# Redesigning a minibinder against a GCN5-related N-acetyltransferase

The target is a GCN5-related N-acetyltransferase from Maridesulfovibrio.

Target sequence: MPKVHSAIISDFDKWIELAREVEPLFGPMADEPEFHEGLRQAINSGTAFCMKDGDSASSELLGGIIVFPEPNEIVWFAVAQKARGKGIGSILLDYAINQLSNERPIAVTTFAPEIESGKPAVNLYKKYGFKESKSGPINPAGIETVIMEKAPN

Starting binder: MSDEEFERLKRLVESNPDLREYLRAQGFDVDLEKLSESERERLKQEVGRFYLANYSIASFAIDD

Backbone model:
Amino acid sequence: MPKVHSAIISDFDKWIELAREVEPLFGPMADEPEFHEGLRQAINSGTAFCMKDGDSASSELLGGIIVFPEPNEIVWFAVAQKARGKGIGSILLDYAINQLSNERPIAVTTFAPEIESGKPAVNLYKKYGFKESKSGPINPAGIETVIMEKAPN
Amino acid sequence: MSDEEFERLKRLVESNPDLREYLRAQGFDVDLEKLSESERERLKQEVGRFYLANYSIASFAIDD
Repeated sequence: MPKVHSAIISDFDKWIELAREVEPLFGPMADEPEFHEGLRQAINSGTAFCMKDGDSASSELLGGIIVFPEPNEIVWFAVAQKARGKGIGSILLDYAINQLSNERPIAVTTFAPEIESGKPAVNLYKKYGFKESKSGPINPAGIETVIMEKAPN
Repeated sequence: MSDEEFERLKRLVESNPDLREYLRAQGFDVDLEKLSESERERLKQEVGRFYLANYSIASFAIDD
């Protein structure tokens, strides 16, 4: 099983390829300058984490997760389709939780529970102790979201 | 930053009330024309952070 790494700038292009794969649920993202800037900052801050199927700059991302430590949030999480069903989501989520404070709630915005394509993510968050807290915004693809929170220890 | 990049940032701020609220909380004045070059770079960074979080709404994590 590959290990979780802090992404480096040479991973940027492969992260964009992962982002493009998930655009049908997230909306336009992969070619947006604002997403590029946000991703670059997360990589440079050491808060973008990934798993790769090899050790080179050309290696595909199996998944990626980004956190914002100051508000104590998970802000981006995707697992590549070819990498699903292999526990990669669990490994990334567990890693991200350990990078955040356990003395304050950890928050994430995800699909509303009635959205079929979002159920695997909601179920994974529930497995790690997250519970629905309140309504979230409508995402750029027009999909309803909720905010889930994991209580502090 | 270039004039073209700054005009793009201004249009994004003008068109999105949630972004304006976020930026006000970060200490930005509504009058973006008064920003220094270093403040314009900070604006770019904050806009990037805002948009990253808005694109993070969901995951395709499947685990068995």

All structures and outcomes here are predictions from scored models of the interface, not measurements.

## Variant 1

The starting binder, the first lead, receives Leu52Lys, Ser59Asp and Ile62Arg. Its Leu52, in helix 3, packs against target Phe35, Gly38, Ile66, Phe68 and Trp76, while Ser59 and Ile62, in the C-terminal loop, only graze the target. The variant is far inferior by the score and has no reliable pose. Burying a charge in the hydrophobic pocket around position 52 is a likely cause.

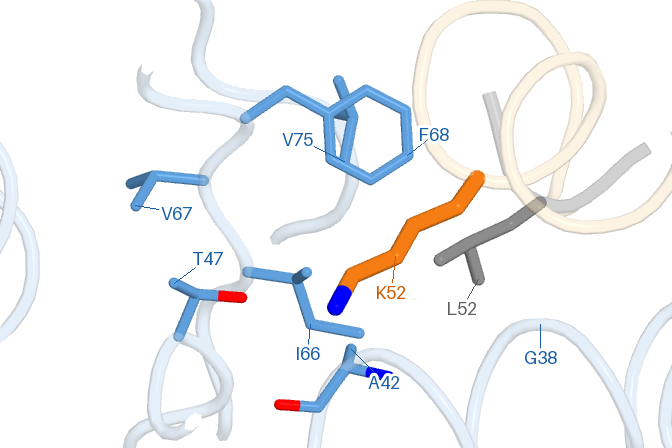
Leu52Lys overlaid on the earlier pose near target Ile66, Phe68 and Val75, with the old side chain gray, the new one orange and target residues blue. Dashes in these pictures mark polar contacts in a single prediction; a bond that most other predictions lack is treated as absent in the text.

## Variant 2

Lys44Arg alters a helix 3 contact with target Glu37, and Leu52Gly removes the side chain from the pocket. By the score, the result is far inferior, and the binder cannot be placed with confidence. Arginine keeps the charge, so suspicion falls on glycine, which would empty the pocket and loosen the helix.

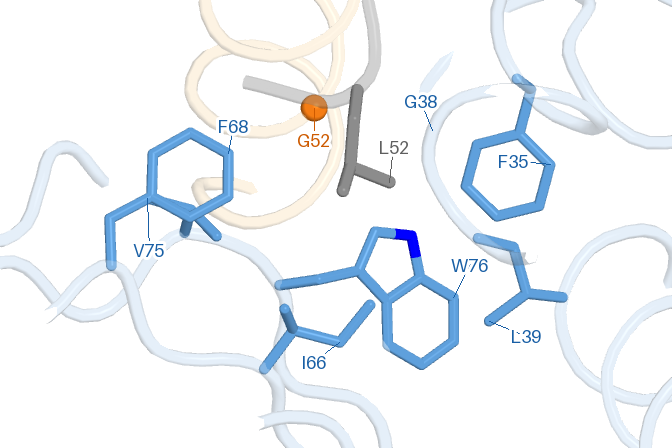
Leu52Gly with target Phe35, Ile66, Phe68 and Trp76.

## Variant 3

Arg8Gly removes helix 1's salt bridges to target Glu32 and Glu34. Ile57Val shortens a loop residue resting on target Thr109, Thr110, Asn139 and Thr145. This pair scores as far inferior, with no dependable pose. Lost charge pairing seems the greater disturbance, although the changes are not separated.

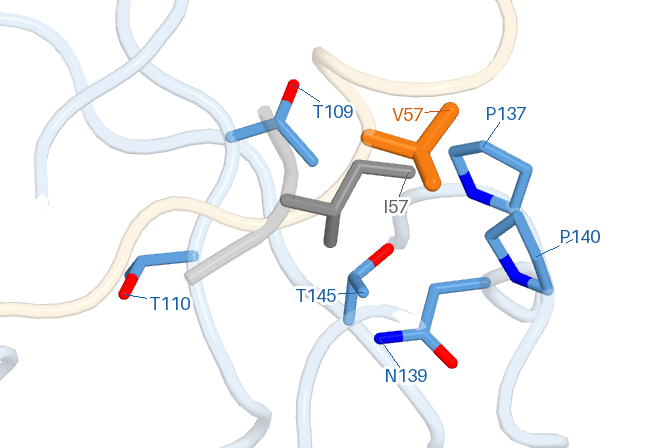
Ile57Val with target Thr109, Thr110, Asn139 and Thr145.

## Variant 4

Leu52Val shrinks the pocket residue, and Ile62Ala trims a side chain that brushes target Pro120. The score is about level, so the starting design remains the current lead. Val52 keeps the leucine's partners, and Ala62 grazes target Val79. The pocket apparently accepts a smaller side chain that is still hydrophobic.

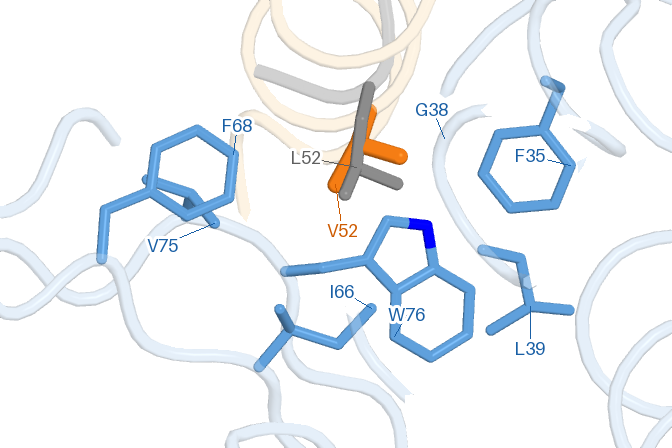
Leu52Val with target Phe35, Ile66, Phe68 and Trp76.

## Variant 5

Ser56Trp, Phe60Ile and Ile62Phe all fall in the loop. Ser56 hydrogen-bonds to the backbone of target Val75, Phe60 lies against target Val22, Leu25 and Arg84, and Ile62 has little contact. The variant is superior by the score and becomes the current lead.

Trp56 covers target Phe26, Pro28, Met29, Glu32, Glu34 and Phe35 and hydrogen-bonds to the Pro28 backbone. Ile60 packs against target Val22, Leu25, Phe26 and Phe111, forming backbone hydrogen bonds with strand residues Phe77 and Val79. Phe62 meets target Arg84 and Pro120. Greater burial and backbone pairing probably both help, but no single change can take the credit.

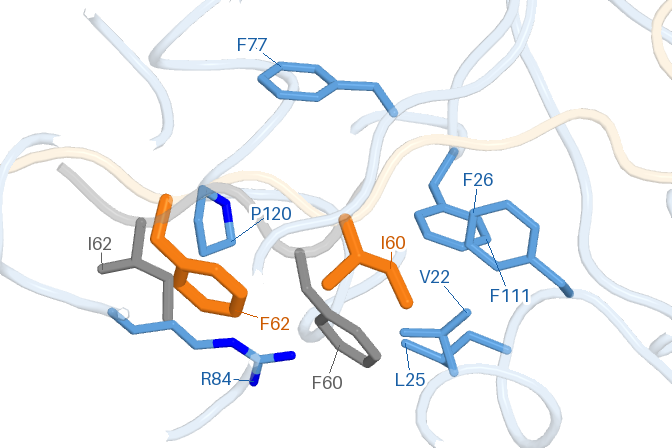
Phe60Ile and Ile62Phe with target Leu25, Phe26, Arg84 and Pro120.

## Variant 6

Arg8His replaces the partner of target Glu32 and Glu34, and Ala53Ile enlarges a helix 3 residue touching target Phe68 and Val75. The score marks this design far inferior, and its placement is uncertain. Histidine, short and mostly neutral, is a poor substitute in a salt bridge, and isoleucine may crowd the helix contact.

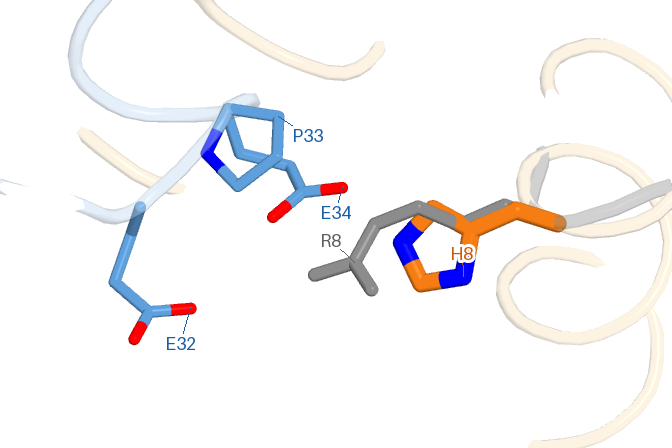
Arg8His overlaid on the earlier pose near target Glu32, Pro33 and Glu34.

## Variant 7

Trp56Ser removes the ring from the patch around target Met29 and Phe35, while Ile60Tyr enlarges the residue beside target Val22 and Leu25. The combination is inferior by the score. Ser56 returns to target Val75, and Tyr60 touches target Leu25 and Arg84 without the strand hydrogen bonds. Both reversions toward the starting geometry plausibly contribute.

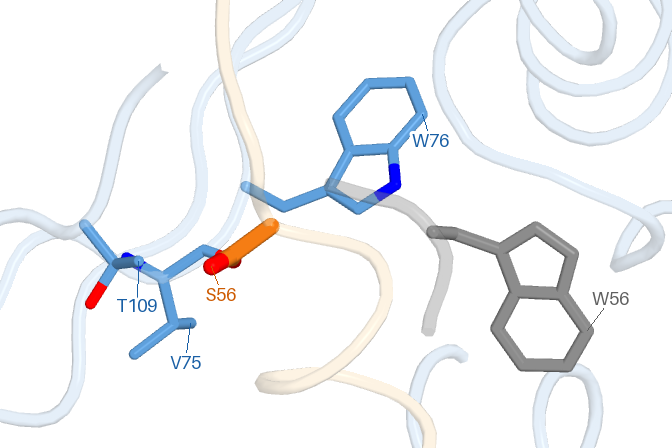
Trp56Ser with target Val75, Trp76 and Thr109, the old binder overlaid on the new pose.

## Variant 8

Ile60Glu puts a charge at the hydrophobic contact with target Val22, Leu25 and Phe26. Ala61Phe enlarges a residue that touches target Phe77 and hydrogen-bonds to the Ala121 backbone. The score is essentially unchanged, and neither change is kept. Glu60 loses its packing but retains the backbone bond to target Phe77, Phe61 makes little contact, and binder Asp63 gains a backbone bond to target Gly85. Backbone pairing may matter more here than side-chain burial.

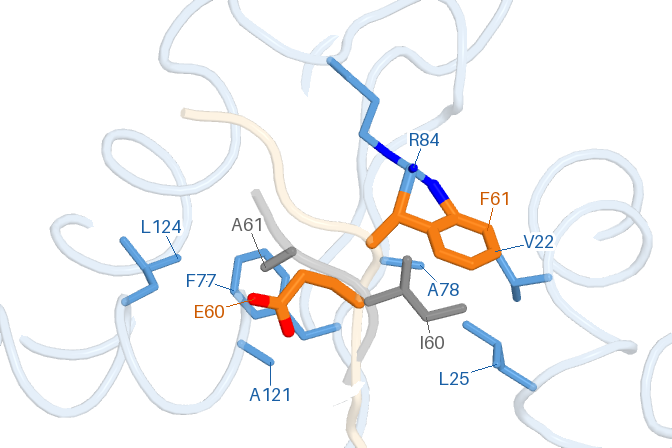
Ile60Glu and Ala61Phe with target Val22, Leu25, Phe77 and Arg84.

## Variant 9

Gly48Tyr adds a ring where helix 3 skims target Glu34, Glu37 and Gly38, and Trp56Phe shrinks the ring on the Met29 patch. By the score, this variant is inferior. Phe56 holds much of the patch but loses target Phe26 and Pro28. Tyr48 presses on target Glu34 and Glu37, while binder Arg8 loses target Glu32 and binder Lys44 loses target Glu37. The added bulk may displace these charged partners.

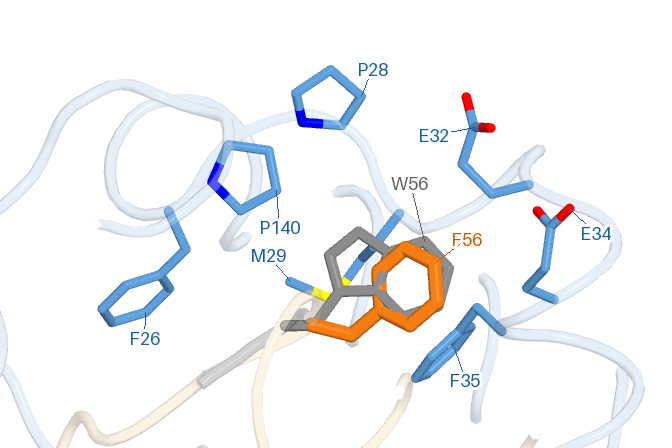
Trp56Phe with target Phe26, Pro28, Met29 and Phe35.

## Variant 10

Trp56Ser, again removing the ring from the Met29 patch, is paired with Phe62Val, at the contact with target Arg84 and Pro120. The resulting score is far inferior. Val62 keeps both partners, but Ser56 only grazes target Val75 and Trp76, and binder Ile60 loses target Phe111. The vacated patch is the likelier explanation.

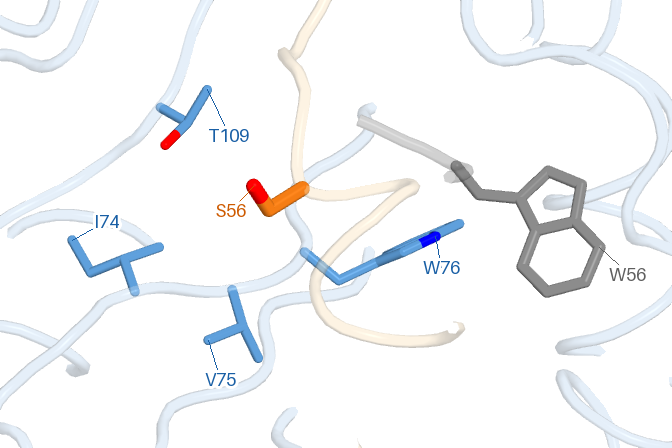
Trp56Ser with target Val75, Trp76 and Thr109, the old binder overlaid on the new pose.

## Variant 11

Arg8Ser changes the partner of target Glu32 and Glu34, and Tyr51Arg replaces a helix 3 ring lying against that same Glu34. The design proves far inferior by the score, without a trustworthy pose. A positive charge at position 51 apparently cannot make up for the lost salt bridges and aromatic packing.

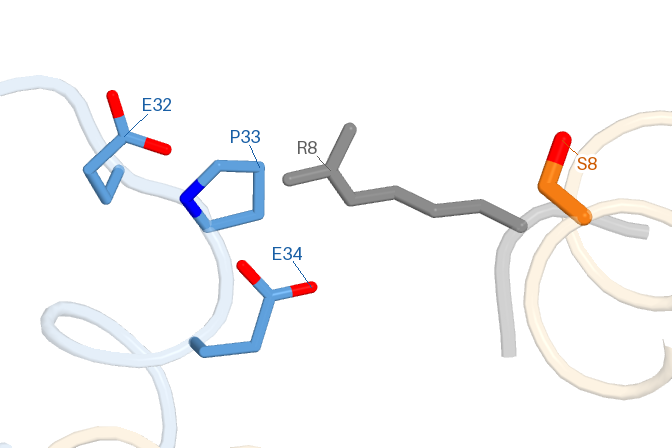
Arg8Ser overlaid on the earlier pose near target Glu32, Pro33 and Glu34.

## Variant 12

This variant combines Gln45Met, next to target Gln41, Ile60Trp, next to target Val22, Leu25, Phe26 and Phe111, and Asp63Glu, which lightly touches target Gly85. It is inferior by the score. Met45 keeps its partner and Glu63 remains peripheral. Trp60 preserves the strand hydrogen bonds but loses both target phenylalanines, suggesting that the large ring fits poorly.

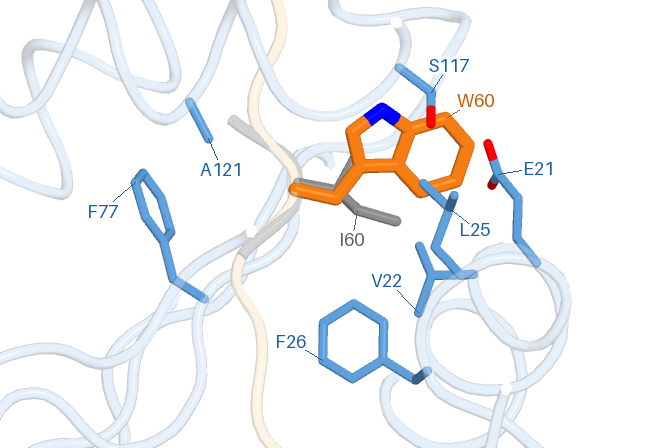
Ile60Trp with target Val22, Leu25, Phe26 and Phe77.

## Variant 13

Trp56Leu puts an aliphatic residue at the Met29 patch, Ala58Asn alters a contact with target Phe26, and Phe62Trp enlarges the ring on target Arg84 and Pro120. The score rates the set far inferior. Trp62 keeps its partners, but Leu56 makes no stable contact, Asn58 only skims the surface, and binder Leu52 loses target Val75 and Trp76. Hydrophobicity alone seems insufficient at position 56.

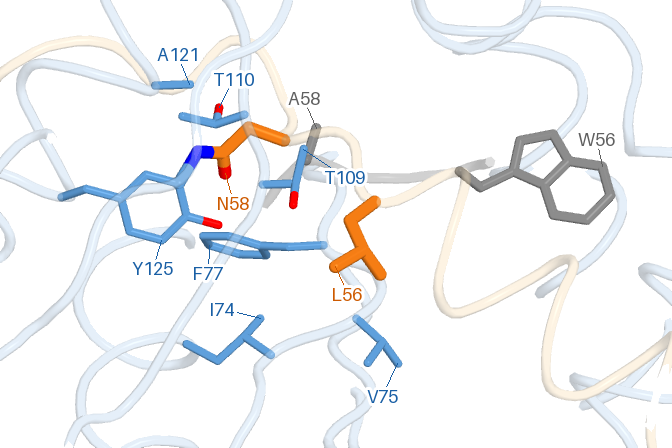
Trp56Leu and Ala58Asn with target Val75, Phe77 and Thr109, the old binder overlaid on the new pose.

## Variant 14

Trp56Lys offers a positive charge to a patch that includes target Glu32 and Glu34, and Ala61Phe again enlarges the neighbor of target Phe77. The outcome is inferior by the score. Lys56 leaves the patch for target Thr109. Phe61 now packs against target Val79, Ala80, Gln81 and Arg84, which apparently does not offset the missing tryptophan.

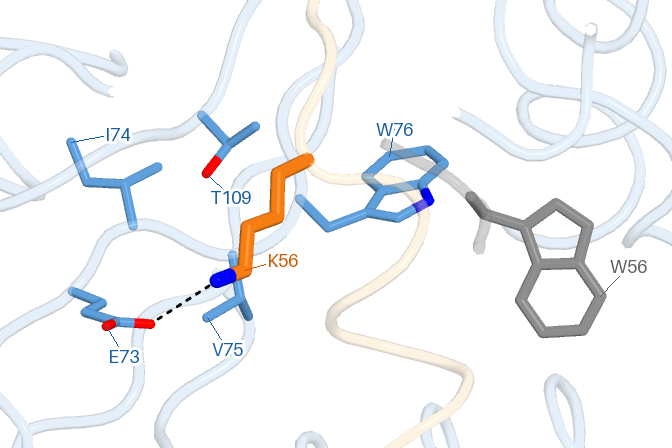
Trp56Lys with target Glu73, Val75 and Thr109, the old binder overlaid on the new pose.

## Variant 15

Lys44Glu reverses a charge that forms a salt bridge with target Glu37 in the current lead. Leu52Ile reshapes the pocket residue, and Asp63Asn neutralizes a marginal contact near target Gly85. Together they score as far inferior. Glu44 sits close to the like-charged target Glu37, Ile52 loses target Ile66, Val75 and Trp76, and Asn63 touches target Pro120. Since valine is tolerated at position 52, repulsion is the stronger suspect, though poorer pocket packing may add to it.

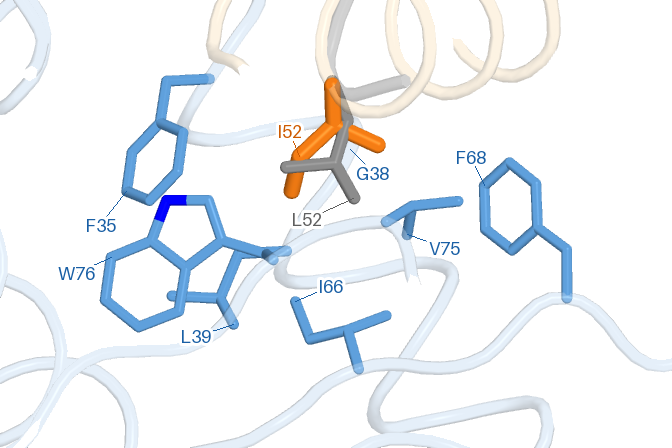
Leu52Ile with target Phe35, Ile66, Val75 and Trp76.

## Variant 16

Gly48Ile adds a branched side chain close to target Glu37 and Gly38, and Ile60Tyr changes the residue paired with the target's Phe77 strand. By the score, the pair is far inferior. Tyr60 hydrogen-bonds to target Arg84 but gives up the strand pairing. Ile48 touches target Glu37, while binder Gln45, Tyr51 and Leu52 each lose contact with a partner. Bulk at position 48 may wedge helix 3 away from the target.

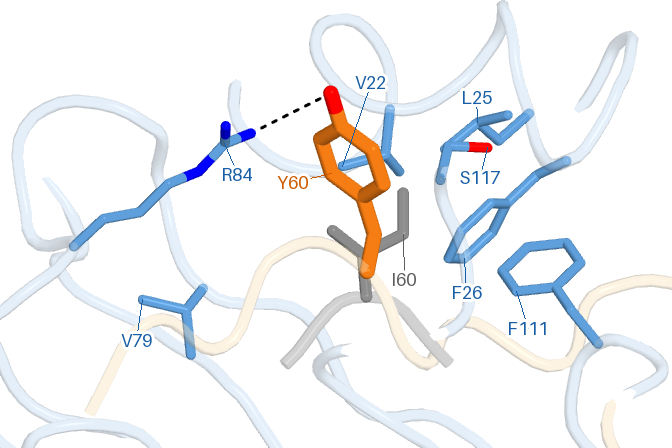
Ile60Tyr with target Val22, Leu25, Phe26 and Arg84.

## Variant 17

Arg49Thr and Tyr51Arg replace helix 3 residues that rest on target Phe68 and Glu34, respectively, and Ile60Met alters the contact with target Val22 and Leu25. The variant is far inferior by the score, and no convincing pose emerges. Tyr51Arg also accompanies the loss of a pose in variant 11, which hints that this ring matters.

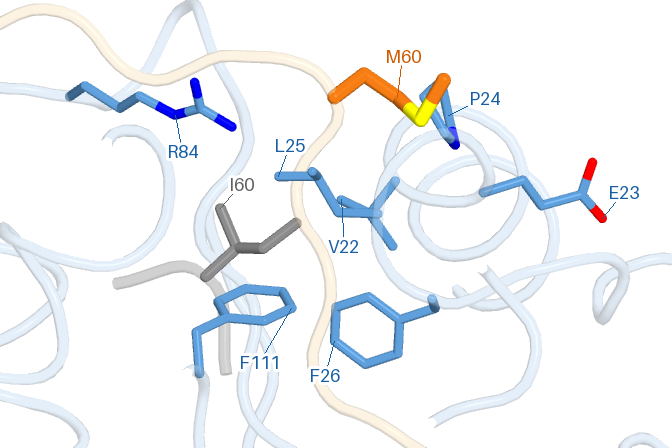
Ile60Met overlaid on the earlier pose near target Val22, Leu25, Phe26 and Phe111.

## Variant 18

Arg42Glu changes a helix 3 residue with no lasting target contact. Trp56Lys replaces the ring on the Met29 patch, and Phe62Arg the ring on target Arg84 and Pro120. The score places this design as far inferior. Glu42 stays clear of the target, and Lys56 leaves the patch to form a salt bridge with target Glu73. Arg62 lies near the like-charged target Arg84. Lost burial and repulsion probably outweigh the new ion pair.

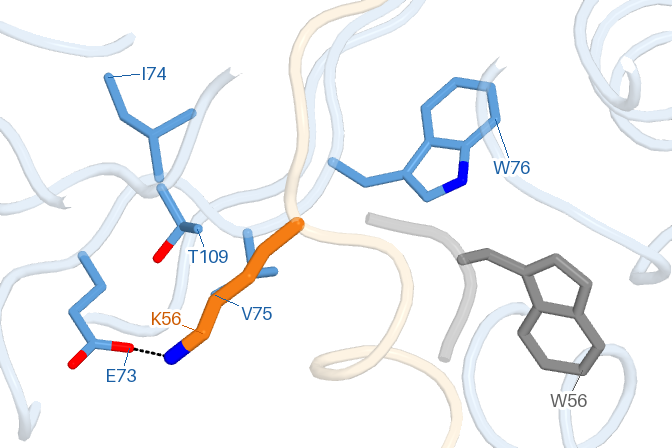
Trp56Lys with target Glu73, Val75 and Thr109, the old binder overlaid on the new pose.

## Variant 19

Tyr55Ile changes the end of helix 3, which touches target Pro140, and Trp56Tyr places a different ring on the Met29 patch. This variant is superior by the score and becomes the current lead.

Ile55 keeps target Pro140. Tyr56 packs against target Met29, Glu32, Glu34 and Phe35 and makes a backbone hydrogen bond to Trp76. Binder Ile57 gains target Phe111, and binder Ser59 takes over from Ile60 in touching target Phe26 and pairing with Phe77. The loop may settle better along the strand, though neither change is tested alone.

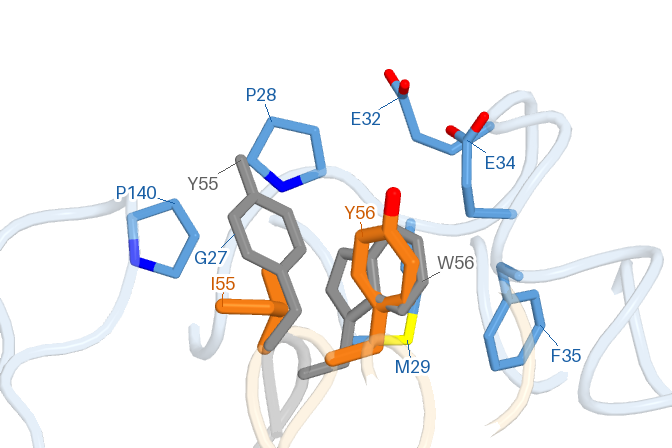
Trp56Tyr and Tyr55Ile with target Met29, Glu34, Phe35 and Pro140.

## Final design

Variant 19 is the best design overall. It differs from the start by Tyr55Ile, Ser56Tyr, Phe60Ile and Ile62Phe, is far superior to it by the score, and has a confidently predicted interface.

Final sequence: MSDEEFERLKRLVESNPDLREYLRAQGFDVDLEKLSESERERLKQEVGRFYLANIYIASIAFDD

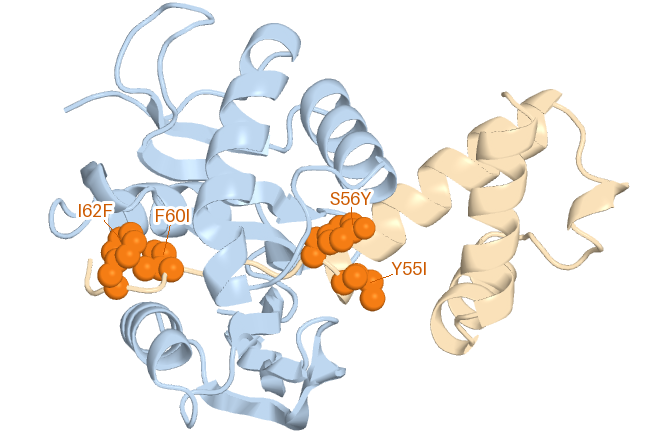
The final complex, with the target pale blue, the binder pale orange and side chains that differ from the start as orange spheres.

## What the predictions favor

Every variant combines changes, so preferences at single positions are inferences. On the binder's helices, the predictions favor Arg8 and Lys44 opposite the target's acidic Glu32, Glu34 and Glu37, with Tyr51 against Glu34. Position 52 suits leucine or valine in the pocket formed by target Phe35, Ile66, Phe68 and Trp76. Positions 48 and 53 appear best kept small.

In the binder's loop, the predictions favor tyrosine or tryptophan at position 56, covering target Met29 and Phe35, and the best design pairs that tyrosine with Ile55. Ile57 packs against target Thr109 and Phe111, and the backbone around positions 59 and 60 pairs with the target's Phe77 strand. Isoleucine suits position 60, although glutamate is tolerated alongside Ala61Phe. Phe62 rests on target Arg84, and Asp64 hydrogen-bonds along target Gly85 to Ser90.

In the binder, the predictions argue against replacing Arg8 or Tyr51, lysine or glycine at 52, a non-aromatic residue at 56, bulk at 48 and large rings at 60. They also disfavor like charges facing target Glu37 or Arg84.